Designing an antibody against a DJ-1/PfpI family protein

The binder covers a largely polar patch of helices and loops on a DJ-1/PfpI family protein from Bacillota, where acidic and basic side chains lie among exposed backbone groups. All structures and binding outcomes here are predictions from computed models, not measurements.

Target: MKPEEYDGLILPGGRAPEYIRLNEHVPRIVGHFFEANKPIGAICHAALVFARLKGHLKGRKLTAYTACRPDVESLGASYVTEPLHVDGNLVSAHAWPDLPGFMREFLRRLDDLTRNQ

Starting antibody Fv: VH: EVQLLESGGGLVQPGGSLRLSCAASGFEFDYWPSSWVRQAPGKGLEWVSAIFYYDGSTYYADSVKGRFTISRDNSKNTLYLQMNSLRAEDTAVYYCAKKGNYKYYWGQGTLVTVSS VL: DIQMTQSPSSLSASVGDRVTITCRASQSVLDFLNWYQQKPGKAPKLLIYAASNLQSGVPSRFSGSGSGTDFTLTISSLQPEDFATYYCQQAFNPRSLTFGQGTKVEIK

The two are predicted to dock like this:
Amino acid sequence: MKPEEYDGLILPGGRAPEYIRLNEHVPRIVGHFFEANKPIGAICHAALVFARLKGHLKGRKLTAYTACRPDVESLGASYVTEPLHVDGNLVSAHAWPDLPGFMREFLRRLDDLTRNQ
Amino acid sequence: EVQLLESGGGLVQPGGSLRLSCAASGFEFDYWPSSWVRQAPGKGLEWVSAIFYYDGSTYYADSVKGRFTISRDNSKNTLYLQMNSLRAEDTAVYYCAKKGNYKYYWGQGTLVTVSS
Amino acid sequence: DIQMTQSPSSLSASVGDRVTITCRASQSVLDFLNWYQQKPGKAPKLLIYAASNLQSGVPSRFSGSGSGTDFTLTISSLQPEDFATYYCQQAFNPRSLTFGQGTKVEIK
């Protein structure tokens, strides 16, 4: 997979993050979107994937499923208790009830980026 | 503490070549883009080139395409700019810059003078 | 490329004055907007990152605001050491960084 060919990244919740983060390519794929300031969406347990990154979350603000707060904080990030949060290119949400707002904000970032291209 | 130190500047005749170096310390070099930015005497800041960490892709300002080559050596934490076919308008202080999330970290600059 | 337009190009002010410099991007850069101060013979010094965050060691009289396309740097009470040239920089597209043309702040 060539992440440079994609304009945005959505990381799902549920149990997928527990498995996905074990993949050796996660730092390269996810890291590209931080490196390029491309839109990143992270909902529910998605923050667990960020444990594979090297400092990309330091100083960032995001929300996640409430049980993931310690994981977010261990990355050097600030956990936001609101159900939806936007930090630059990073859009984050608590859980599936927040999907409509999550997708709206992510798509706005995606529109901004593609207007640039 | 992030520290960037440029070297390799000097006086060169038009048509000549120089290689600039930027030594990095105090942070991991491996996963953020690196860039060169220049400032001609009395002028503003002009981006020159960038190299991405993950795929090694390179990007150049139109004014230097085909003449300048950016590269890096991660084992030495060093960024390079090979400048060929130099022109008088390339005269500037050259800075290396390293991306973080929102910030850029800058070196102190090295002067390149292209003059007969 | 994203064009960055600063206003004004220069200004004259006295110690104690409130100074406002604006920067407009040709398209949205979200919050990826940095402000620098530069004195002659020196590298640019970061003042504000992510539009509104004060860099460590920078006096609190400096502040930034805005998002998207319109950004402002404010110096609440100008000091003698603040006479310099100021630049905005979009940090949104790392494949082609662009800078405002600069604003020279001079003694009146």

Binder residues are marked HC (heavy chain) or LC (light chain), and unmarked residues belong to the target. Numbering is sequential along each chain. Each design modifies the incumbent, the best design so far.

1. Problem: Should HC Lys99→Thr with LC Arg95→Pro be considered a downgrade from the start? Solution: Yes, a predicted downgrade. In CDR-H3, HC Lys99 hydrogen-bonds to Asn37 and the Phe34 backbone, and the shorter threonine reaches neither. Proline removes a positive charge near Lys38, but any relief seems too small to compensate. The start remains the incumbent.

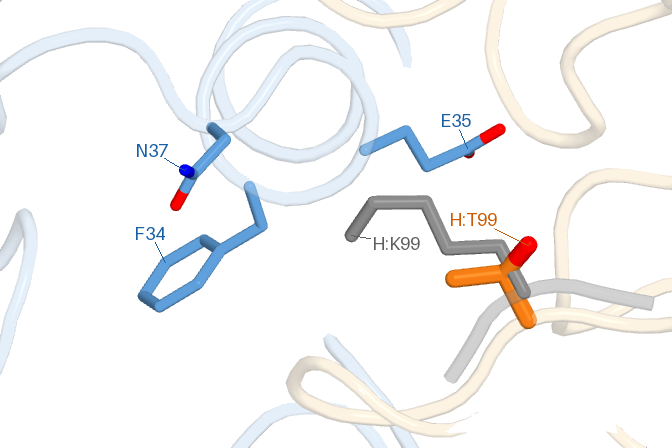
HC Lys99→Thr is shown with Phe34, Glu35 and Asn37, the old side chain gray, the new orange and target residues blue. In every panel, a dashed line is a polar contact in that particular model; the text follows the consensus of the predictions, so the two can differ.

2. Problem: Is HC Lys99→Gln with LC Leu30→Gln worth pursuing? Solution: No, it is predicted to bind worse. HC Gln99 only grazes Glu35, losing the lysine's hydrogen bonds, and nearby HC Asn101 lets go of His56 and Arg60. LC Gln30 trades packing on Arg109 for a hydrogen bond to Asp112, apparently not enough to offset the loosened CDR-H3.

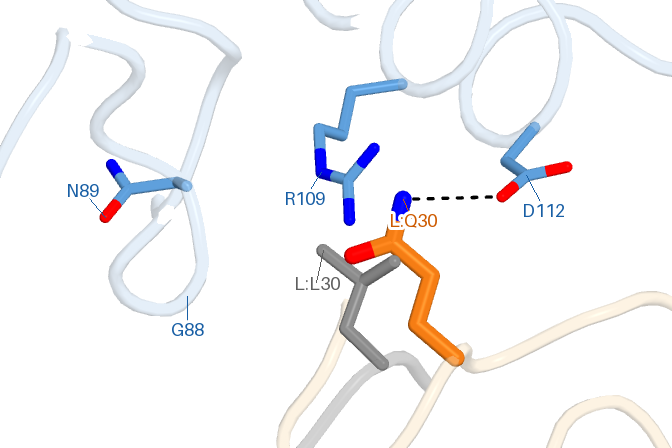
LC Leu30→Gln is shown with Arg109 and Asp112.

3. Problem: Is complex formation favoured or disfavoured by HC Tyr102→His with LC Ala91→Gly? Solution: Strongly disfavoured in the model. HC Tyr102 rests against Arg60 and hydrogen-bonds to Asp87 and the Gly88 backbone, while the LC Ala91 backbone bonds to Asn37. Histidine may lack the reach and glycine may loosen CDR-L3, but no reliable pose emerges to check either idea.

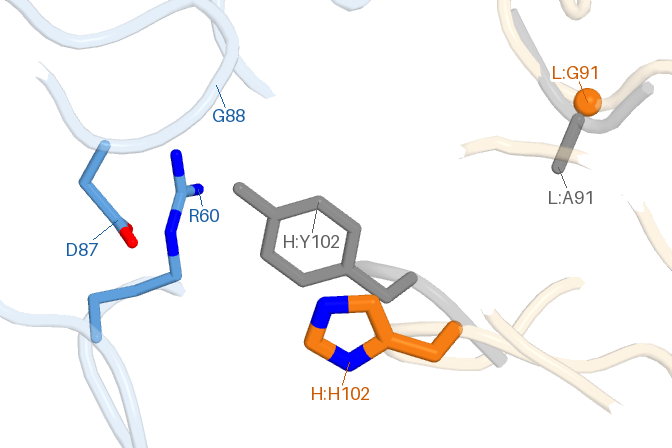
HC Tyr102→His and LC Ala91→Gly are shown with Arg60, Asp87 and Gly88.

4. Problem: Does the design with HC Phe52→Ile and LC Ala91→His bind less well than the incumbent? Solution: Yes, less well, by prediction. In CDR-H2, HC Phe52 covers Glu35 and Ala36, whereas isoleucine meets only Glu35. LC His91 keeps the backbone bond to Asn37, so the missing ring is a plausible but unproven cause.

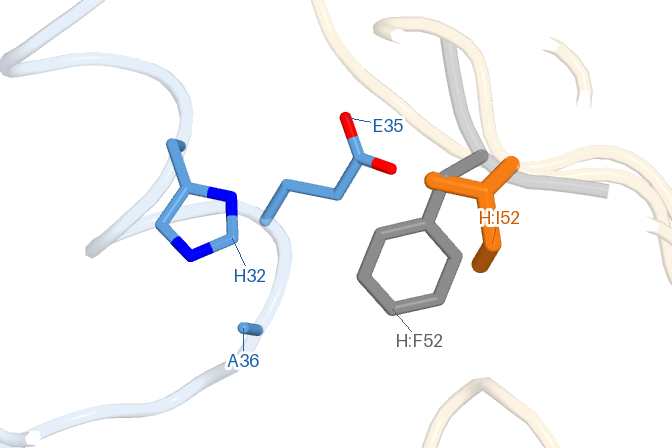
HC Phe52→Ile is shown with His32, Glu35 and Ala36.

5. Problem: Could you check whether LC Leu30→Thr with LC Phe32→Ser gives the target a stronger partner? Solution: No, a weaker one is predicted. Both CDR-L1 side chains shrink. Threonine loses Arg109, and serine merely brushes Asn37 where phenylalanine lies across Asn37, Gly88 and Asn89. Small polar groups probably leave this surface poorly covered.

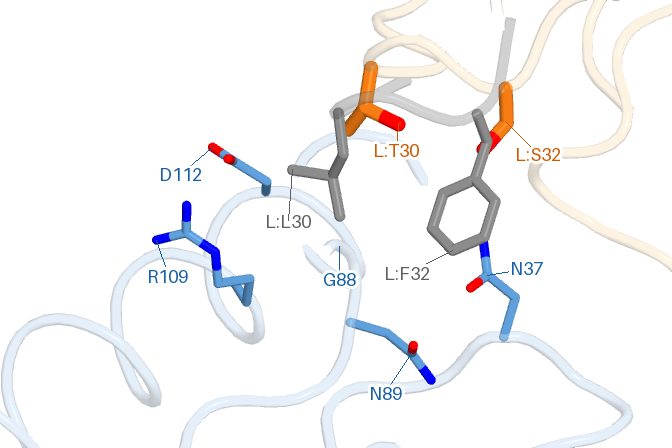
LC Phe32→Ser and LC Leu30→Thr are shown with Asn37, Gly88, Asn89 and Arg109.

6. Problem: Is HC Tyr31→Ile with LC Pro94→Ile a downgrade? Solution: Yes, a computed downgrade. HC Ile31 keeps Lys54 and adds Gly55 and His56, while LC Ile94 keeps Ala36 and adds Glu35. These gains do not explain the result. The LC Phe92 backbone does lose its bond to Asn37, perhaps because proline helps shape CDR-L3.

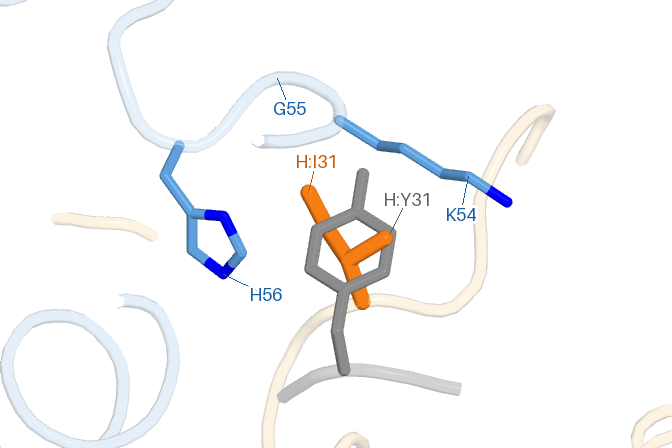
HC Tyr31→Ile is shown with Lys54, Gly55 and His56.

7. Problem: Is HC Tyr102→His with LC Leu30→Phe worth pursuing? Solution: No, predicted binding is far worse. The model cannot place this design with confidence. The change beside Arg109 may contribute, but both designs carrying HC His102 fare badly, which suggests that the tyrosine's bonds to Asp87 and Gly88 matter.

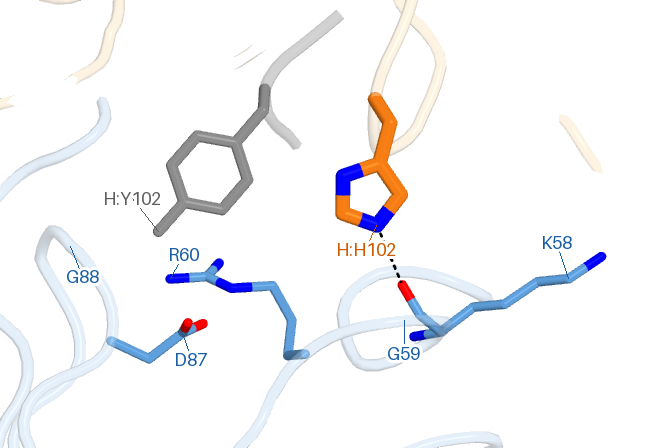
HC Tyr102→His is shown with Arg60, Asp87 and Gly88.

8. Problem: Is complex formation favoured or disfavoured by HC Tyr54→Gln with LC Leu30→His? Solution: Neither; predicted formation is about the same. HC Gln54 loses Pro27 but keeps Arg28, Gly31 and Glu35, bonding to the last through its own backbone. LC His30 retains Arg109 and adds a hydrogen bond to Asp112. Losses elsewhere at Arg60 and Asn37 may cancel these gains, and the incumbent stays.

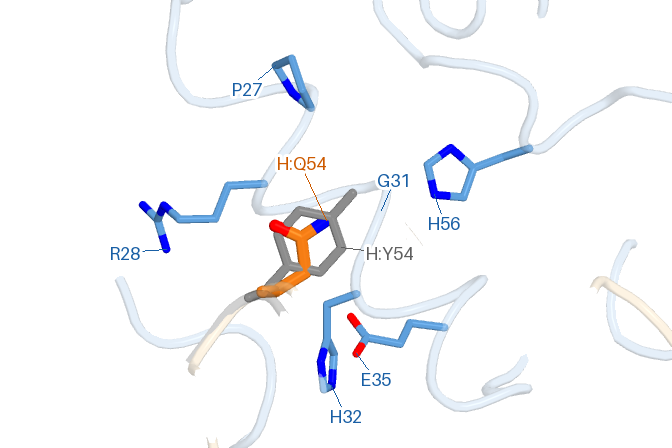
HC Tyr54→Gln is shown with Pro27, Arg28, Gly31 and Glu35.

9. Problem: Does the design with HC Trp32→Lys and HC Phe52→Gln bind less well? Solution: Yes, far less well in the model. HC Trp32 lies against Phe34, Glu35 and His56, and HC Phe52 against Glu35 and Ala36. Flexible polar chains probably cannot replace broad rings around this helix end, although the new arrangement is uncertain.

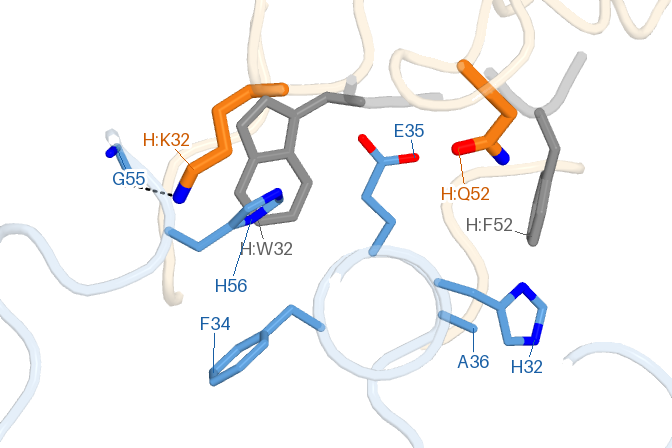
HC Trp32→Lys and HC Phe52→Gln are shown with Phe34, Glu35, Ala36 and His56.

10. Problem: Does HC Phe52→Asn with LC Ala91→Asn give the target a stronger partner? Solution: No, a much weaker one is expected. No dependable pose is found. Losing the ring over Glu35 and Ala36 could be responsible, as could crowding where the LC Ala91 backbone meets Asn37.

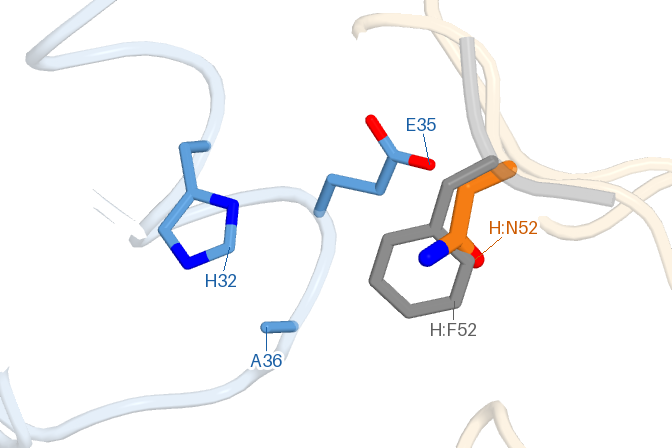
HC Phe52→Asn is shown with His32, Glu35 and Ala36.

11. Problem: Should HC Phe52→Ala with LC Pro94→Leu count as a downgrade? Solution: Yes, a large predicted downgrade. Both original residues touch Ala36, so removing a ring and a rigid proline together may undo the fit around it. The modelled complex is too uncertain to show new contacts.

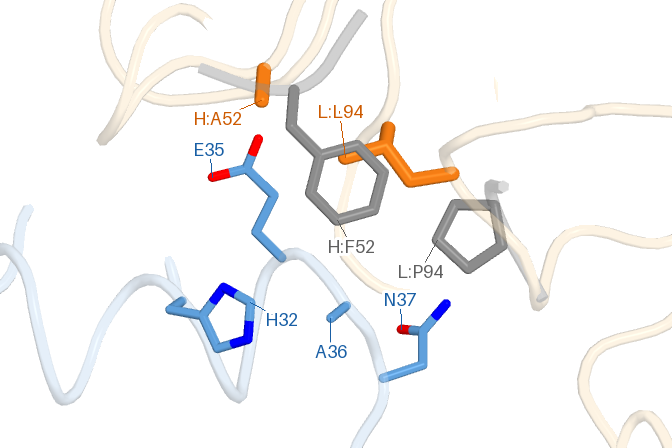
LC Pro94→Leu and HC Phe52→Ala are shown with Glu35, Ala36 and Asn37.

12. Problem: Is HC Tyr102→Asp with LC Phe92→Tyr worth pursuing? Solution: No, it is computed to bind far worse. HC Asp102 gives up Arg60, Asp87 and Gly88, probably because it is short and shares the charge of Asp87. LC Tyr92 keeps the backbone bond to Asn37 and swaps packing on Leu113 for a hydrogen bond to that residue's backbone.

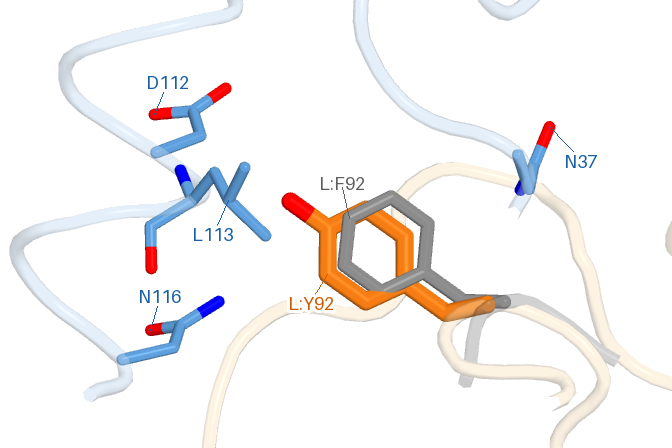
LC Phe92→Tyr is shown with Asn37 and Leu113.

13. Problem: Is complex formation favoured or disfavoured by LC Gln27→Ser with LC Pro94→Tyr? Solution: Disfavoured, by prediction. Serine gains a hydrogen bond to Asn116, and tyrosine reaches Lys38 as well as Ala36. Yet the LC Phe92 backbone loses Asn37, as in design 6, again suggesting that the proline holds the loop in a useful shape.

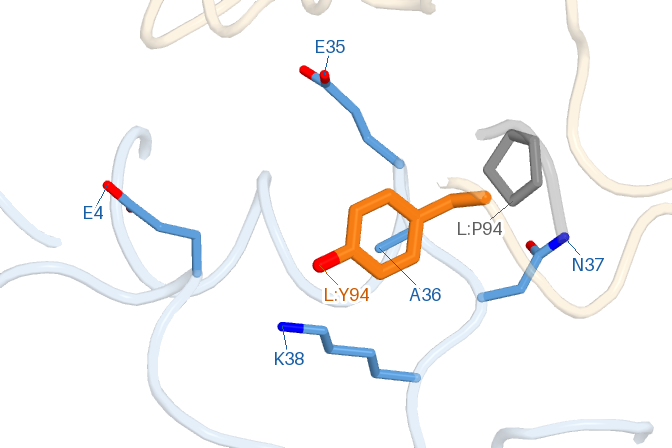
LC Pro94→Tyr is shown with Ala36, Asn37 and Lys38.

14. Problem: Does the design with HC Tyr31→Trp and HC Pro33→Asp bind less well? Solution: Yes, predicted binding falls sharply. In CDR-H1, HC Tyr31 leans on Lys54 and HC Pro33 on Glu35. Aspartate would put one acid beside another, but without a trustworthy pose, repulsion is only an inference and the bulkier tryptophan may also contribute.

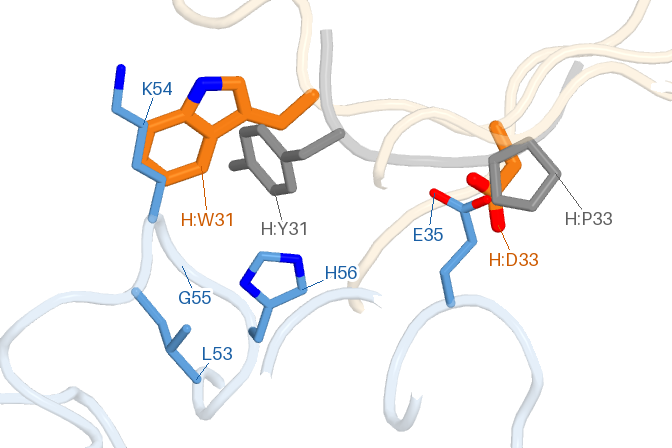
HC Tyr31→Trp and HC Pro33→Asp are laid onto the incumbent's pose, with Glu35, Lys54 and His56.

15. Problem: Could you check whether HC Asp55→Ser with LC Phe92→Tyr gives the target a stronger partner? Solution: Yes, a far stronger one is predicted, and it becomes the incumbent. HC Asp55 sits close to the like-charged Glu4, which neutral serine only skims. LC Tyr92 keeps the phenylalanine's contacts with Asn37 and Leu113. Relief of repulsion is the likelier explanation, though neither change is tested alone.

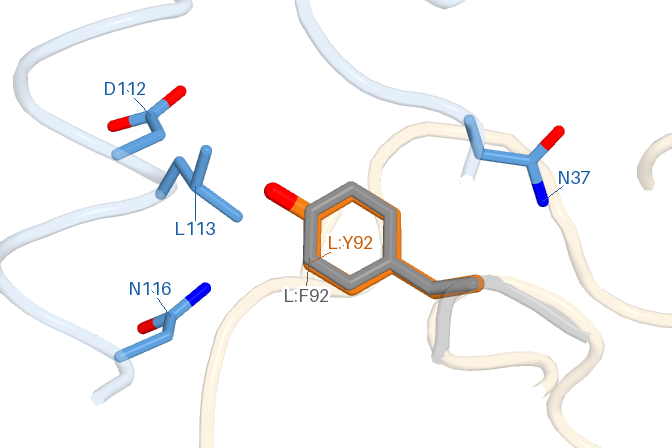
LC Phe92→Tyr is shown with Asn37, Asp112, Leu113 and Asn116.

16. Problem: Is HC Tyr53→Trp with LC Ser28→Ile a downgrade from this incumbent? Solution: No, a predicted upgrade, and both changes are carried forward. HC Trp53 keeps its backbone bond to Glu35, while LC Ile28 exchanges a backbone bond to Asn116 for packing against Asp112. LC Leu30 gains contact with Arg109, and LC Tyr92 loses its bond to Asn37 but forms one to the Leu113 backbone. A closer light-chain fit along this helix may explain the gain, though tryptophan could share the credit.

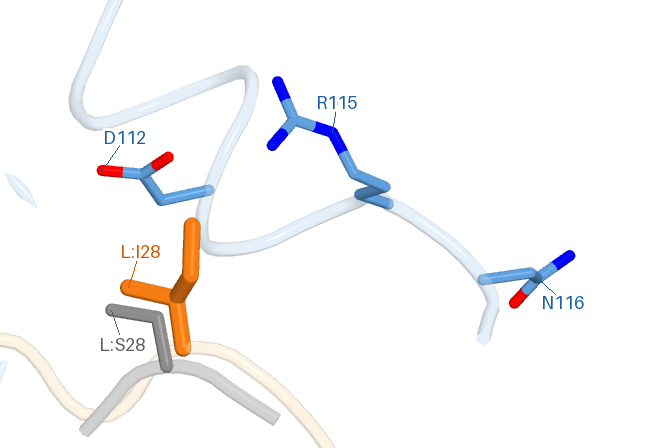
LC Ser28→Ile is shown with Asp112, Arg115 and Asn116.

17. Problem: Is HC Phe52→Tyr with HC Tyr102→Trp worth pursuing? Solution: No, modelled binding is far worse, so the incumbent stands. HC Tyr52 preserves the incumbent's contacts with His32, Glu35 and Ala36. HC Trp102 touches Arg60 and Asp87 but loses the hydrogen bonds to Asp87 and Gly88, suggesting that a ring alone is insufficient. LC Tyr92 also parts from Leu113.

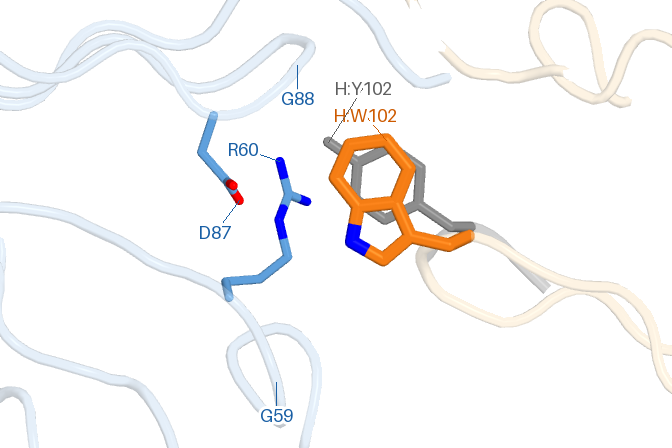
HC Tyr102→Trp is shown with Arg60, Asp87 and Gly88.

The best overall is design 16, which carries HC Tyr53→Trp, HC Asp55→Ser, LC Ser28→Ile and LC Phe92→Tyr. It is predicted to bind far better than the start, with a confidently modelled interface.

Final sequence: VH: EVQLLESGGGLVQPGGSLRLSCAASGFEFDYWPSSWVRQAPGKGLEWVSAIFWYSGSTYYADSVKGRFTISRDNSKNTLYLQMNSLRAEDTAVYYCAKKGNYKYYWGQGTLVTVSS VL: DIQMTQSPSSLSASVGDRVTITCRASQIVLDFLNWYQQKPGKAPKLLIYAASNLQSGVPSRFSGSGSGTDFTLTISSLQPEDFATYYCQQAYNPRSLTFGQGTKVEIK

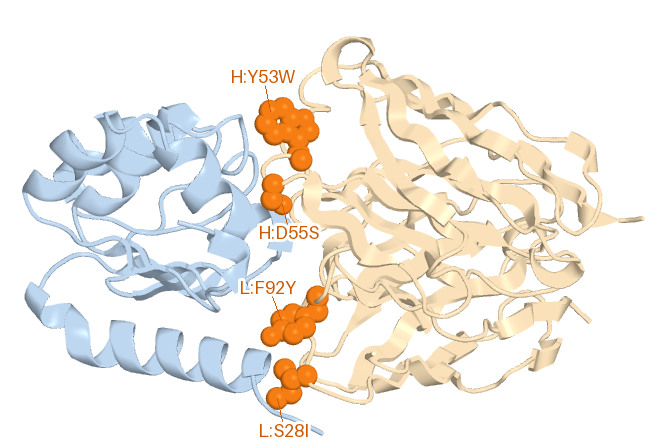
The whole final complex is shown with the target pale blue, the binder pale orange and side chains that differ from the start as orange spheres.

The predictions favour a binder that surrounds the target from Phe34 to Asn37 with rings: aromatic HC Trp32, HC Phe52 and LC Phe32, and rigid HC Pro33 and LC Pro94. They also favour well-placed hydrogen bonds, from the long HC Lys99 to Phe34 and Asn37, from HC Asn101 to His56 and Arg60, and from HC Tyr102 to Asp87 and Gly88. At the edges, they prefer a small neutral residue at HC 55, hydrophobic packing at LC 28, and aromatics at HC 53 and LC 92, while HC 54 and LC 30 can tolerate some polar replacements.

The predictions argue against acids near Glu4, Glu35 or Asp87, against shrinking the central aromatics or replacing the prolines, and especially against replacing HC Tyr102. Because every design pairs two changes, these preferences for single positions remain inferences.